An isoleucine in a strand of the target, a DUF6841 domain-containing protein from Rhodospirillales, lay where the strand and helix of a 94-residue minibinder came together. All structures described here were computer models, and all effects on binding were predicted from them rather than measured.

Target sequence: MADEMTAEKAGAFFHTYSEAFAAYDLDRVMDHHDHPLTVVTAAGPQVFPEREQARAFLGAQMEAYRRLGMAWPVPAAAITVAYNHDLVRAEVRWILRSRDGEGIAGWTTIYLLRRAETGWKLAIVVSPEEPQALAALGTPGPASPAV

Starting binder sequence: GPMQVIIDLGNVTLEAEISRNKDGDPIVAAEIIKNSDEDETEEEKKEYEKGKELILEFLRKLIKELEEGGKKLTQKEIRKIVWKHIDELLKKAN

A model of the two together, with the target as the first chain:
Amino acid sequence: MADEMTAEKAGAFFHTYSEAFAAYDLDRVMDHHDHPLTVVTAAGPQVFPEREQARAFLGAQMEAYRRLGMAWPVPAAAITVAYNHDLVRAEVRWILRSRDGEGIAGWTTIYLLRRAETGWKLAIVVSPEEPQALAALGTPGPASPAV
Amino acid sequence: GPMQVIIDLGNVTLEAEISRNKDGDPIVAAEIIKNSDEDETEEEKKEYEKGKELILEFLRKLIKELEEGGKKLTQKEIRKIVWKHIDELLKKAN
Repeated sequence: MADEMTAEKAGAFFHTYSEAFAAYDLDRVMDHHDHPLTVVTAAGPQVFPEREQARAFLGAQMEAYRRLGMAWPVPAAAITVAYNHDLVRAEVRWILRSRDGEGIAGWTTIYLLRRAETGWKLAIVVSPEEPQALAALGTPGPASPAV
Repeated sequence: GPMQVIIDLGNVTLEAEISRNKDGDPIVAAEIIKNSDEDETEEEKKEYEKGKELILEFLRKLIKELEEGGKKLTQKEIRKIVWKHIDELLKKAN
């Protein structure tokens, strides 16, 4: 059961992650993350040592998507490379779609996935584009980059 | 490790792997997957064929550029080439 992260498994991971956001199910979103969780933007890293500390951040992210009118986020393209059996880097191009299917926002996010006992977890999230994209749309996300 | 590429257009998915042969030249192995739809409408058939055409064009352009660069291409350069062609595909899909 300790399988390598193939293209099929990576696709499935981000598909279930997408489904959690589409359902606006914060607990399911949080379940995809490691602890500590590190989020890196141009403003620097933020570290959330425990699940509850990440809740406010992920919840604010989810609320920004709700204000945009997101019905589901599509992981339209991904590139992954395994560093070893337990550690995988993924780049995912997200397209947020409205209820009518219209693409309303998009960006690429970089992830480091770690194999945990309960499955693969997002340990590091690098968001080079998302904060600026959300701000430009008038729906700034959580923890704006410190200036 | 080999680079895995996934493109999900909804009704069709590309799963590809970019590795290197014995001489260090990039090579592409790809699978095009029709996402299951038992009683397709004519509209769904058209959408599938459109998505498949986009994927085939992506593969043709990607393979050509990787062959032109050959073994000199770094992993960073390959990643940039892949993203360039993904961006072109996604623009056409919208």

The binder's first strand paired with the target strand carrying this residue, Ile79, through backbone hydrogen bonds from Gln4, Ile6 and Asp8 to target Thr80, Ala78 and Ala76, respectively. Binder Met3, Val82, Trp83 and Ile86 surrounded Ile79. From the binder's second helix, Arg79 and Asp87 formed salt bridges with target Glu91 and Arg93. Each variant was compared with the reference, the best design up to that point.

With Gln4→Asn + Val82→Ala in place, predicted binding rose. Asn4 kept the backbone pairing and added hydrogen bonds to target Thr80 and the backbone of target Met5, along with contact with Thr6. The shorter amide may have been better placed to bridge these two parts of the target. In the binder helix, Ala82 only grazed target Ile79, but binder Arg79 now lay against it. The contributions of the two changes were not separated. Both were kept in the new reference.

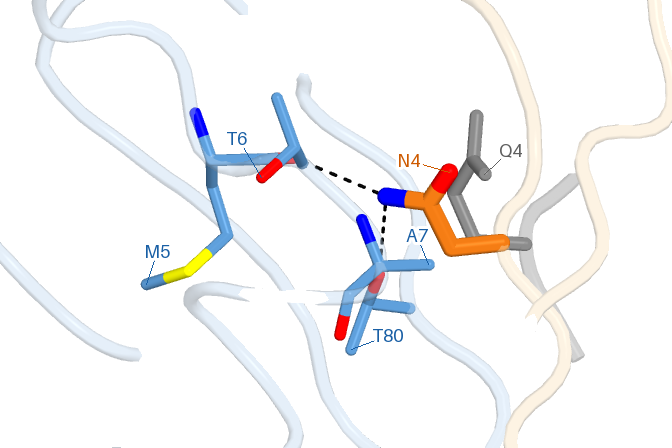
Gln4→Asn beside target Met5, Thr6, Ala7 and Thr80, with the old side chain in gray, the new one in orange and target residues in blue. Throughout, dashed lines are the polar contacts of just the one model drawn; the description keeps to bonds found in a majority of the models.

The Met3→Val + Arg79→Phe variant's predicted engagement with the target weakened sharply. At the start of the binder strand, the short valine barely reached target Ile79 and Val81, which methionine had covered. Phe79 touched both and removed a like-charge approach to target Arg89, but gave up the salt bridge to Glu91. The new ring apparently did not compensate for the combined losses, and neither change was kept.

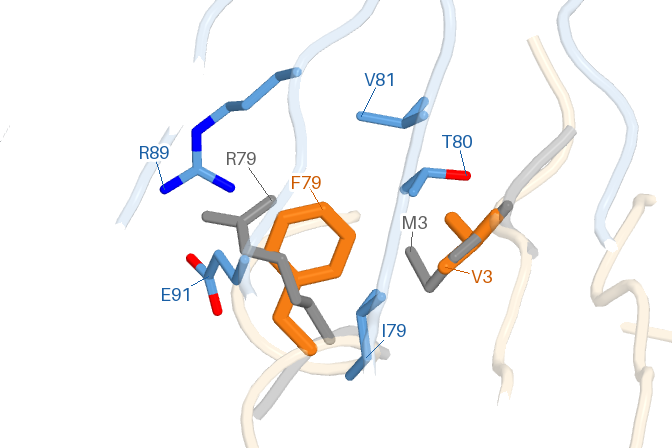
Arg79→Phe and Met3→Val with target Ile79, Thr80, Val81, Arg89 and Glu91.

Against Met3→Trp + Asn4→Tyr, the reference was predicted to remain the better binder. Trp3 contacted the same target residues as methionine, Ile79 and Val81. Tyr4 stayed against target Thr6 and Ala7 and kept the strand pairing, but lost the additional hydrogen bonds to Met5 and Thr80. Their loss was a plausible cause, although the bulk of the tryptophan could also have contributed.

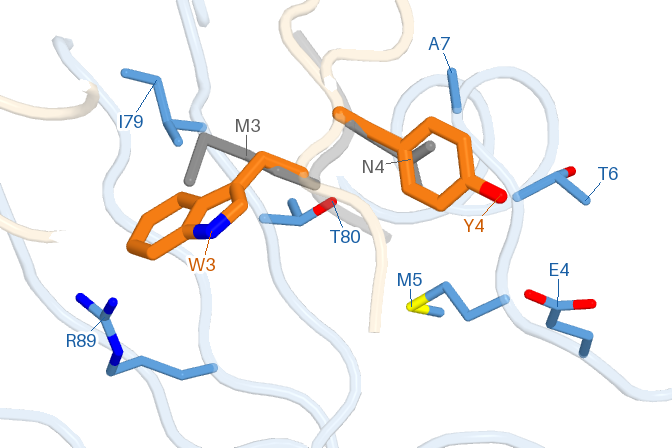
Asn4→Tyr and Met3→Trp with target Glu4 to Ala7, Ile79, Thr80 and Arg89.

Compared with the reference, Ala16→Val + Leu90→Phe was predicted to bind far more weakly. Val16, in the binder's second strand, was as marginal to target Ala7 as alanine had been, and Phe90, in the helix, rested on target Ala76 as leucine had. The contacts did not explain the decline, and the variant was discarded.

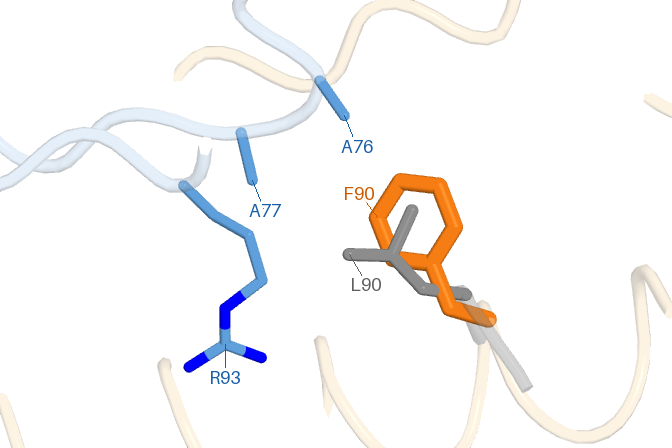
Leu90→Phe with target Ala76, Ala77 and Arg93.

The predicted affinity conferred by Asp8→Asn + Glu15→Leu exceeded that of the reference. Asn8 remained paired with target Ala76 and added a hydrogen bond to the backbone of Pro75; an amide can donate such a bond, whereas a charged carboxylate cannot. In the second strand, Leu15 lay against target Ala7 and Glu8 as glutamate had, but without placing a negative charge beside Glu8. Binder Asn4 also gained a hydrogen bond to the backbone of target Ala7. Removal of either acidic side chain may have helped. Both changes were carried forward, and this variant became the reference.

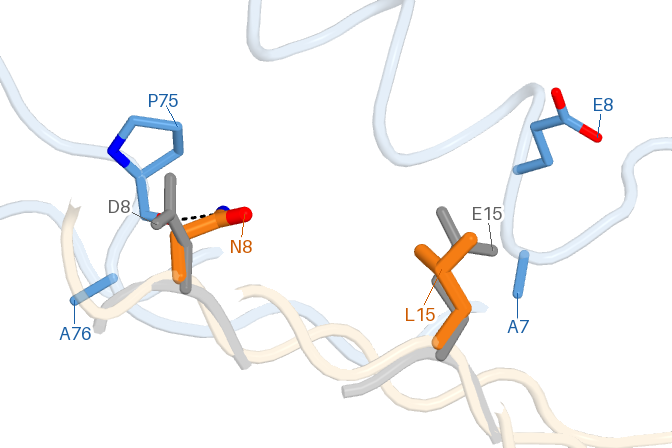
Asp8→Asn and Glu15→Leu with target Ala7, Glu8, Pro75 and Ala76.

With Asn4→Met + Ala16→Trp in place, predicted binding fell steeply. Met4 still bonded to target Thr80 through its backbone, but its nonpolar side chain could not reproduce the hydrogen bonds to Met5 and Ala7. Trp16 found no stable partner on the target. Binder Ile6 gained contact with target Ala10, while binder Gln75 lost contact with Val81. Both the missing amide and the difficulty of housing a large ring at position 16 may have mattered, and the reference was retained.

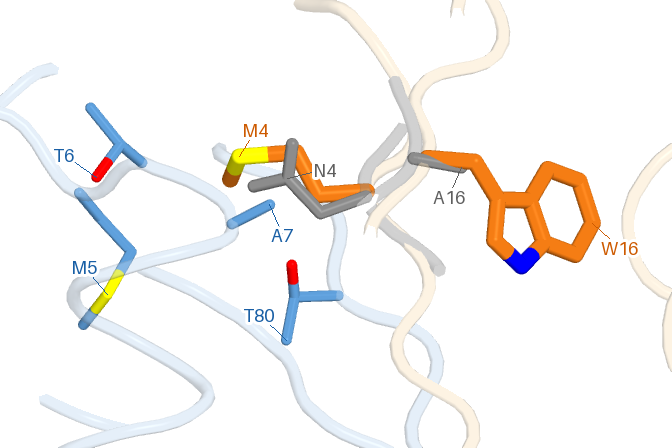
Asn4→Met with target Met5, Thr6, Ala7 and Thr80.

Engagement by the Pro2→Arg + Ile6→Ser variant was also predicted to weaken. Arg2, in the binder's opening loop, formed a salt bridge with target Glu4, where proline had only skimmed residues 80 to 82. Ser6 kept its backbone bond to target Ala78 but lost isoleucine's nonpolar contacts with Ala7, Gly11 and Ala78. Binder Asn4 lost some of its hydrogen bonding, and binder Arg79 its contact with target Ile79. Serine was probably too small and polar to cover the alanine and glycine surface. The variant was not kept.

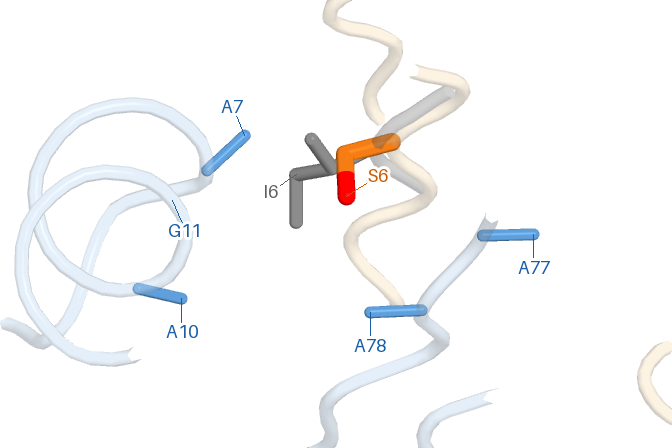
Ile6→Ser with target Ala7, Ala10, Gly11, Ala77 and Ala78.

Thr74→Ser + Leu90→Met was predicted to roughly match the reference as a binder. Neither residue at binder loop position 74 made lasting contact with the target. Met90 preserved the contact with target Ala76 and also reached Arg93, without evident benefit. A flexible nonpolar side chain thus appeared to be an acceptable substitute for leucine, but the reference stayed unchanged.

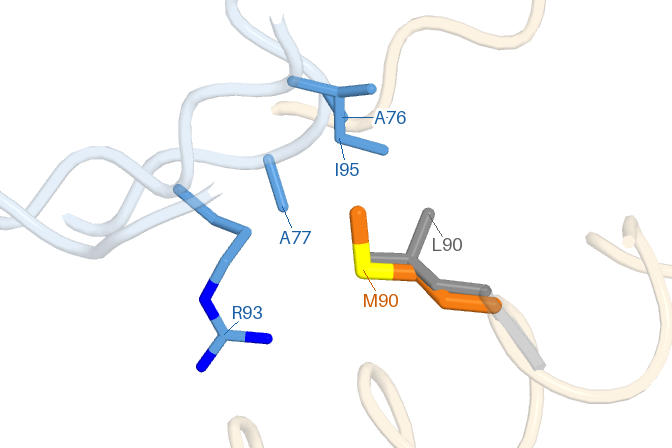
Leu90→Met with target Ala76, Ala77, Arg93 and Ile95.

Asn8→Ile + Leu15→His and the reference were expected to bind about equally well. Ile8 maintained the strand pairing with target Ala76 but lost the bond to Pro75, and His15 took over leucine's contacts with target Ala7 and Glu8. Contacts from binder Ile6 to target Gly11 and from binder Leu90 to target Ala76 lapsed. The Pro75 bond therefore seemed dispensable, suggesting that the earlier gain owed more to removing negative charge. Neither change was adopted.

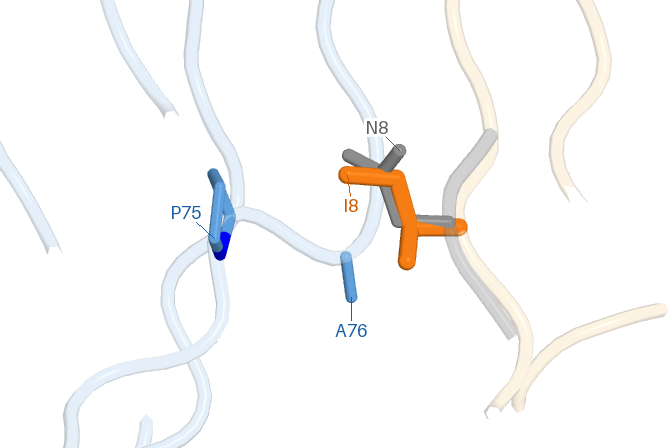
Asn8→Ile with target Pro75 and Ala76.

The computed affinity of Ile7→Leu + Leu15→Phe was close to that of the reference. In the binder's first strand, Leu7 settled against target Ala77, which isoleucine had only brushed, and Phe15 again covered target Ala7 and Glu8. However, binder Asn4 lost its bond to Ala7, binder Leu90 lost contact with Ala76, and binder Glu31 came near the like-charged target Glu8. Gains and losses may have cancelled, and the reference stood. Position 15 appeared to accept several uncharged side chains.

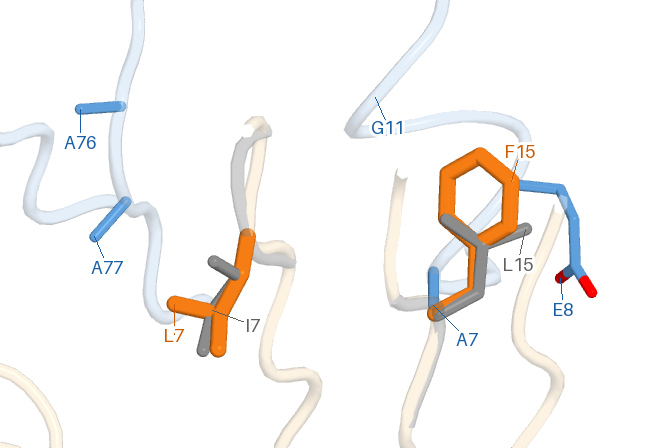
Leu15→Phe and Ile7→Leu with target Ala7, Glu8, Gly11, Ala76 and Ala77.

With Gln75→Asn + His85→Tyr in place, predicted binding stayed about level. Both positions were in the binder's second helix. The shorter Asn75 no longer reached target Val81, and position 85 had no persistent target contact before or after. The contact between Gln75 and Val81 seemed to contribute little, and the changes were not carried forward.

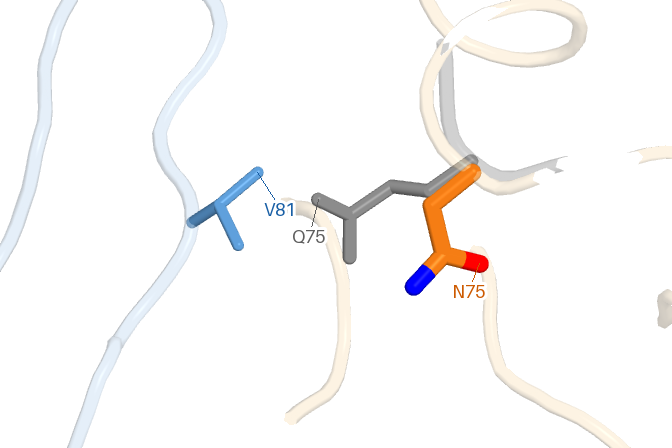
Gln75→Asn with target Val81.

The Met3→Gln + Ile6→Val variant's predicted engagement remained essentially steady. Gln3 still touched target Val81 but not Ile79. Val6 kept the backbone bond to target Ala78 and the contacts with Ala7 and Gly11, although its side chain no longer covered Ala78. Unlike serine, valine presumably preserved enough branched, nonpolar surface. Binder Gln75 lost contact with Val81, and the salt bridge from binder Arg79 to target Glu91 disappeared, which argued against that bridge being essential. The reference was retained.

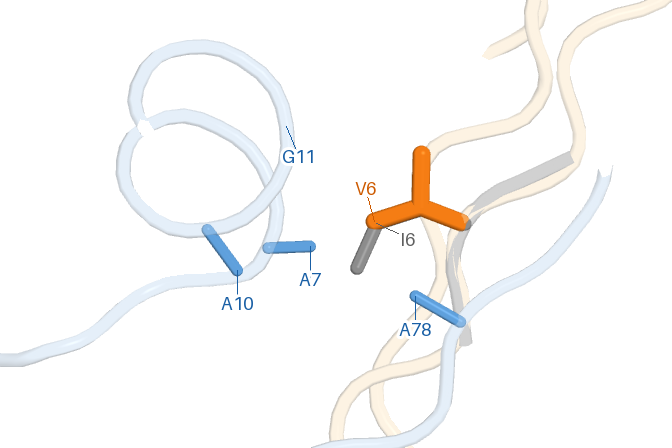
Ile6→Val with target Ala7, Ala10, Gly11 and Ala78.

Against Asn4→Arg + Asp87→Ser, the reference was predicted to be the stronger binder. Arg4 gained a salt bridge with target Glu4 and kept the bond to Met5 and the strand pairing, but lost asparagine's additional bonds to Ala7 and Thr80. In the helix, Ser87 gave up the salt bridge to target Arg93 and made no replacement contact. Binder Ile6 and Gln75 also lost contact with target Gly11 and Val81, respectively. The new charge pair apparently did not offset these losses, and the variant was dropped.

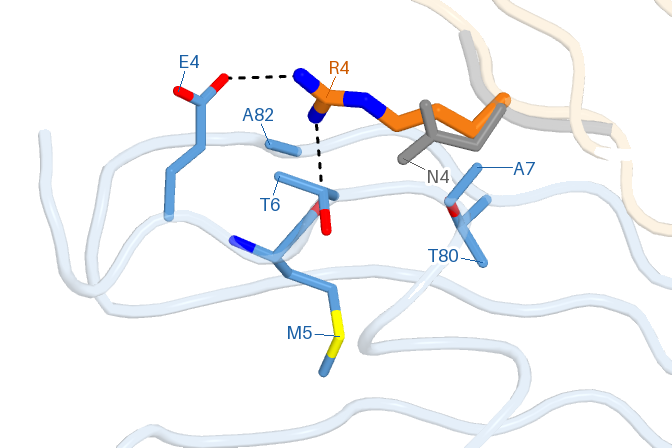
Asn4→Arg with target Glu4 to Ala7, Thr80 and Ala82.

Relative to the reference, Ile6→His + Leu15→His was predicted to bind much less tightly. His6 held on to target Ala78 but lost Ala7 and Gly11, and His15 no longer engaged the target. Binder Asn4 lost its bonds to target Met5 and Ala7 and its contact with Thr6. Because His15 had been tolerated alongside Ile6, the polar ring at position 6 was the likelier cause, perhaps by loosening the fit against the target helix. Neither change was kept.

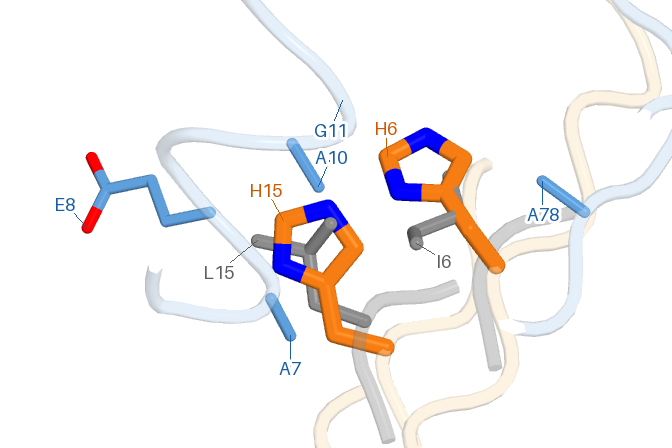
Ile6→His and Leu15→His with target Ala7, Glu8, Ala10, Gly11 and Ala78.

The predicted affinity conferred by Ile7→Arg + Ala16→Ile trailed that of the reference by a wide margin. Arg7 gained a hydrogen bond to the backbone of target Ala76 and contact with Ala77, while Ile16, like alanine, scarcely met target Ala7. Binder Gln75 and Leu90 lost contact with target Val81 and Ala76, but similar losses had been tolerated before, so the contacts did not account for the result. Every variant that enlarged Ala16 fared far worse, which suggested crowding within the binder, although that change was never tested alone. This variant was also discarded.

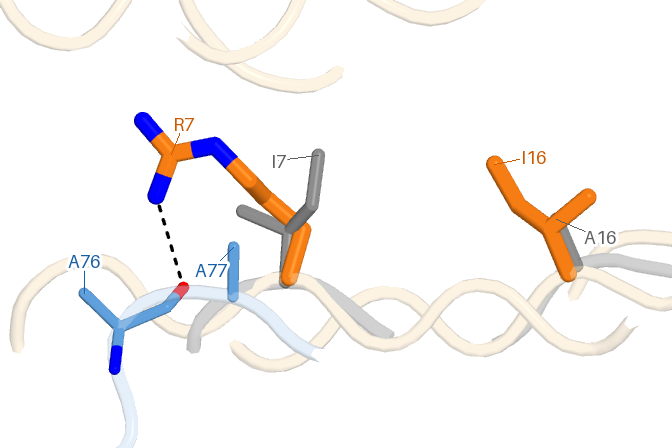
Ile7→Arg and Ala16→Ile with target Ala76 and Ala77.

The best design overall carried Gln4→Asn + Asp8→Asn + Glu15→Leu + Val82→Ala. It was predicted to bind far better than the starting design, and its interface was modelled with confidence.

Final binder sequence: GPMNVIINLGNVTLLAEISRNKDGDPIVAAEIIKNSDEDETEEEKKEYEKGKELILEFLRKLIKELEEGGKKLTQKEIRKIAWKHIDELLKKAN

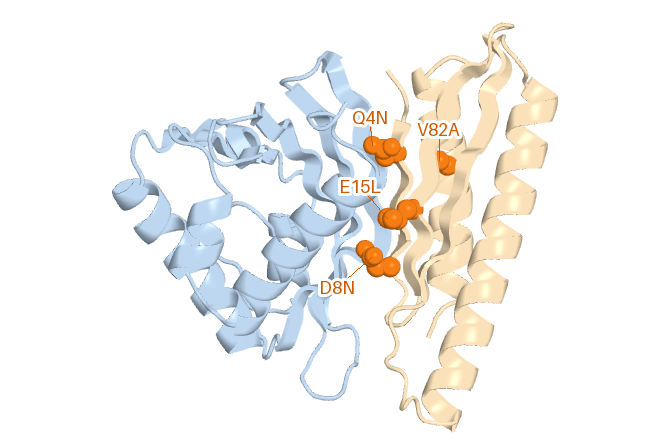
The final complex, with the target in pale blue, the binder in pale orange and side chains that differ from the start as orange spheres.

Taken together, the predictions favored a binder strand paired with target Ala76, Ala78 and Thr80 through positions 8, 6 and 4. The preferred side chains were a short amide at position 4, bonding to target Met5, Ala7 and Thr80, and a branched nonpolar residue, isoleucine or valine, at position 6, facing target Ala7 and Gly11. Uncharged residues were favored at position 8 and at position 15, beside target Glu8. Methionine or glutamine served at position 3, and leucine or methionine at position 90. In the binder helix, Trp83 and Ile86 covered target Ala77 and Ile79 but were never varied, while Arg79 and Asp87 complemented target Glu91 and Arg93 and were replaced only in variants that fared worse. With the caution that all changes were made in pairs, the predictions disfavored longer or bulkier residues at position 4, polar residues at position 6, restoring the acidic pair at positions 8 and 15, and anything larger than alanine at position 16.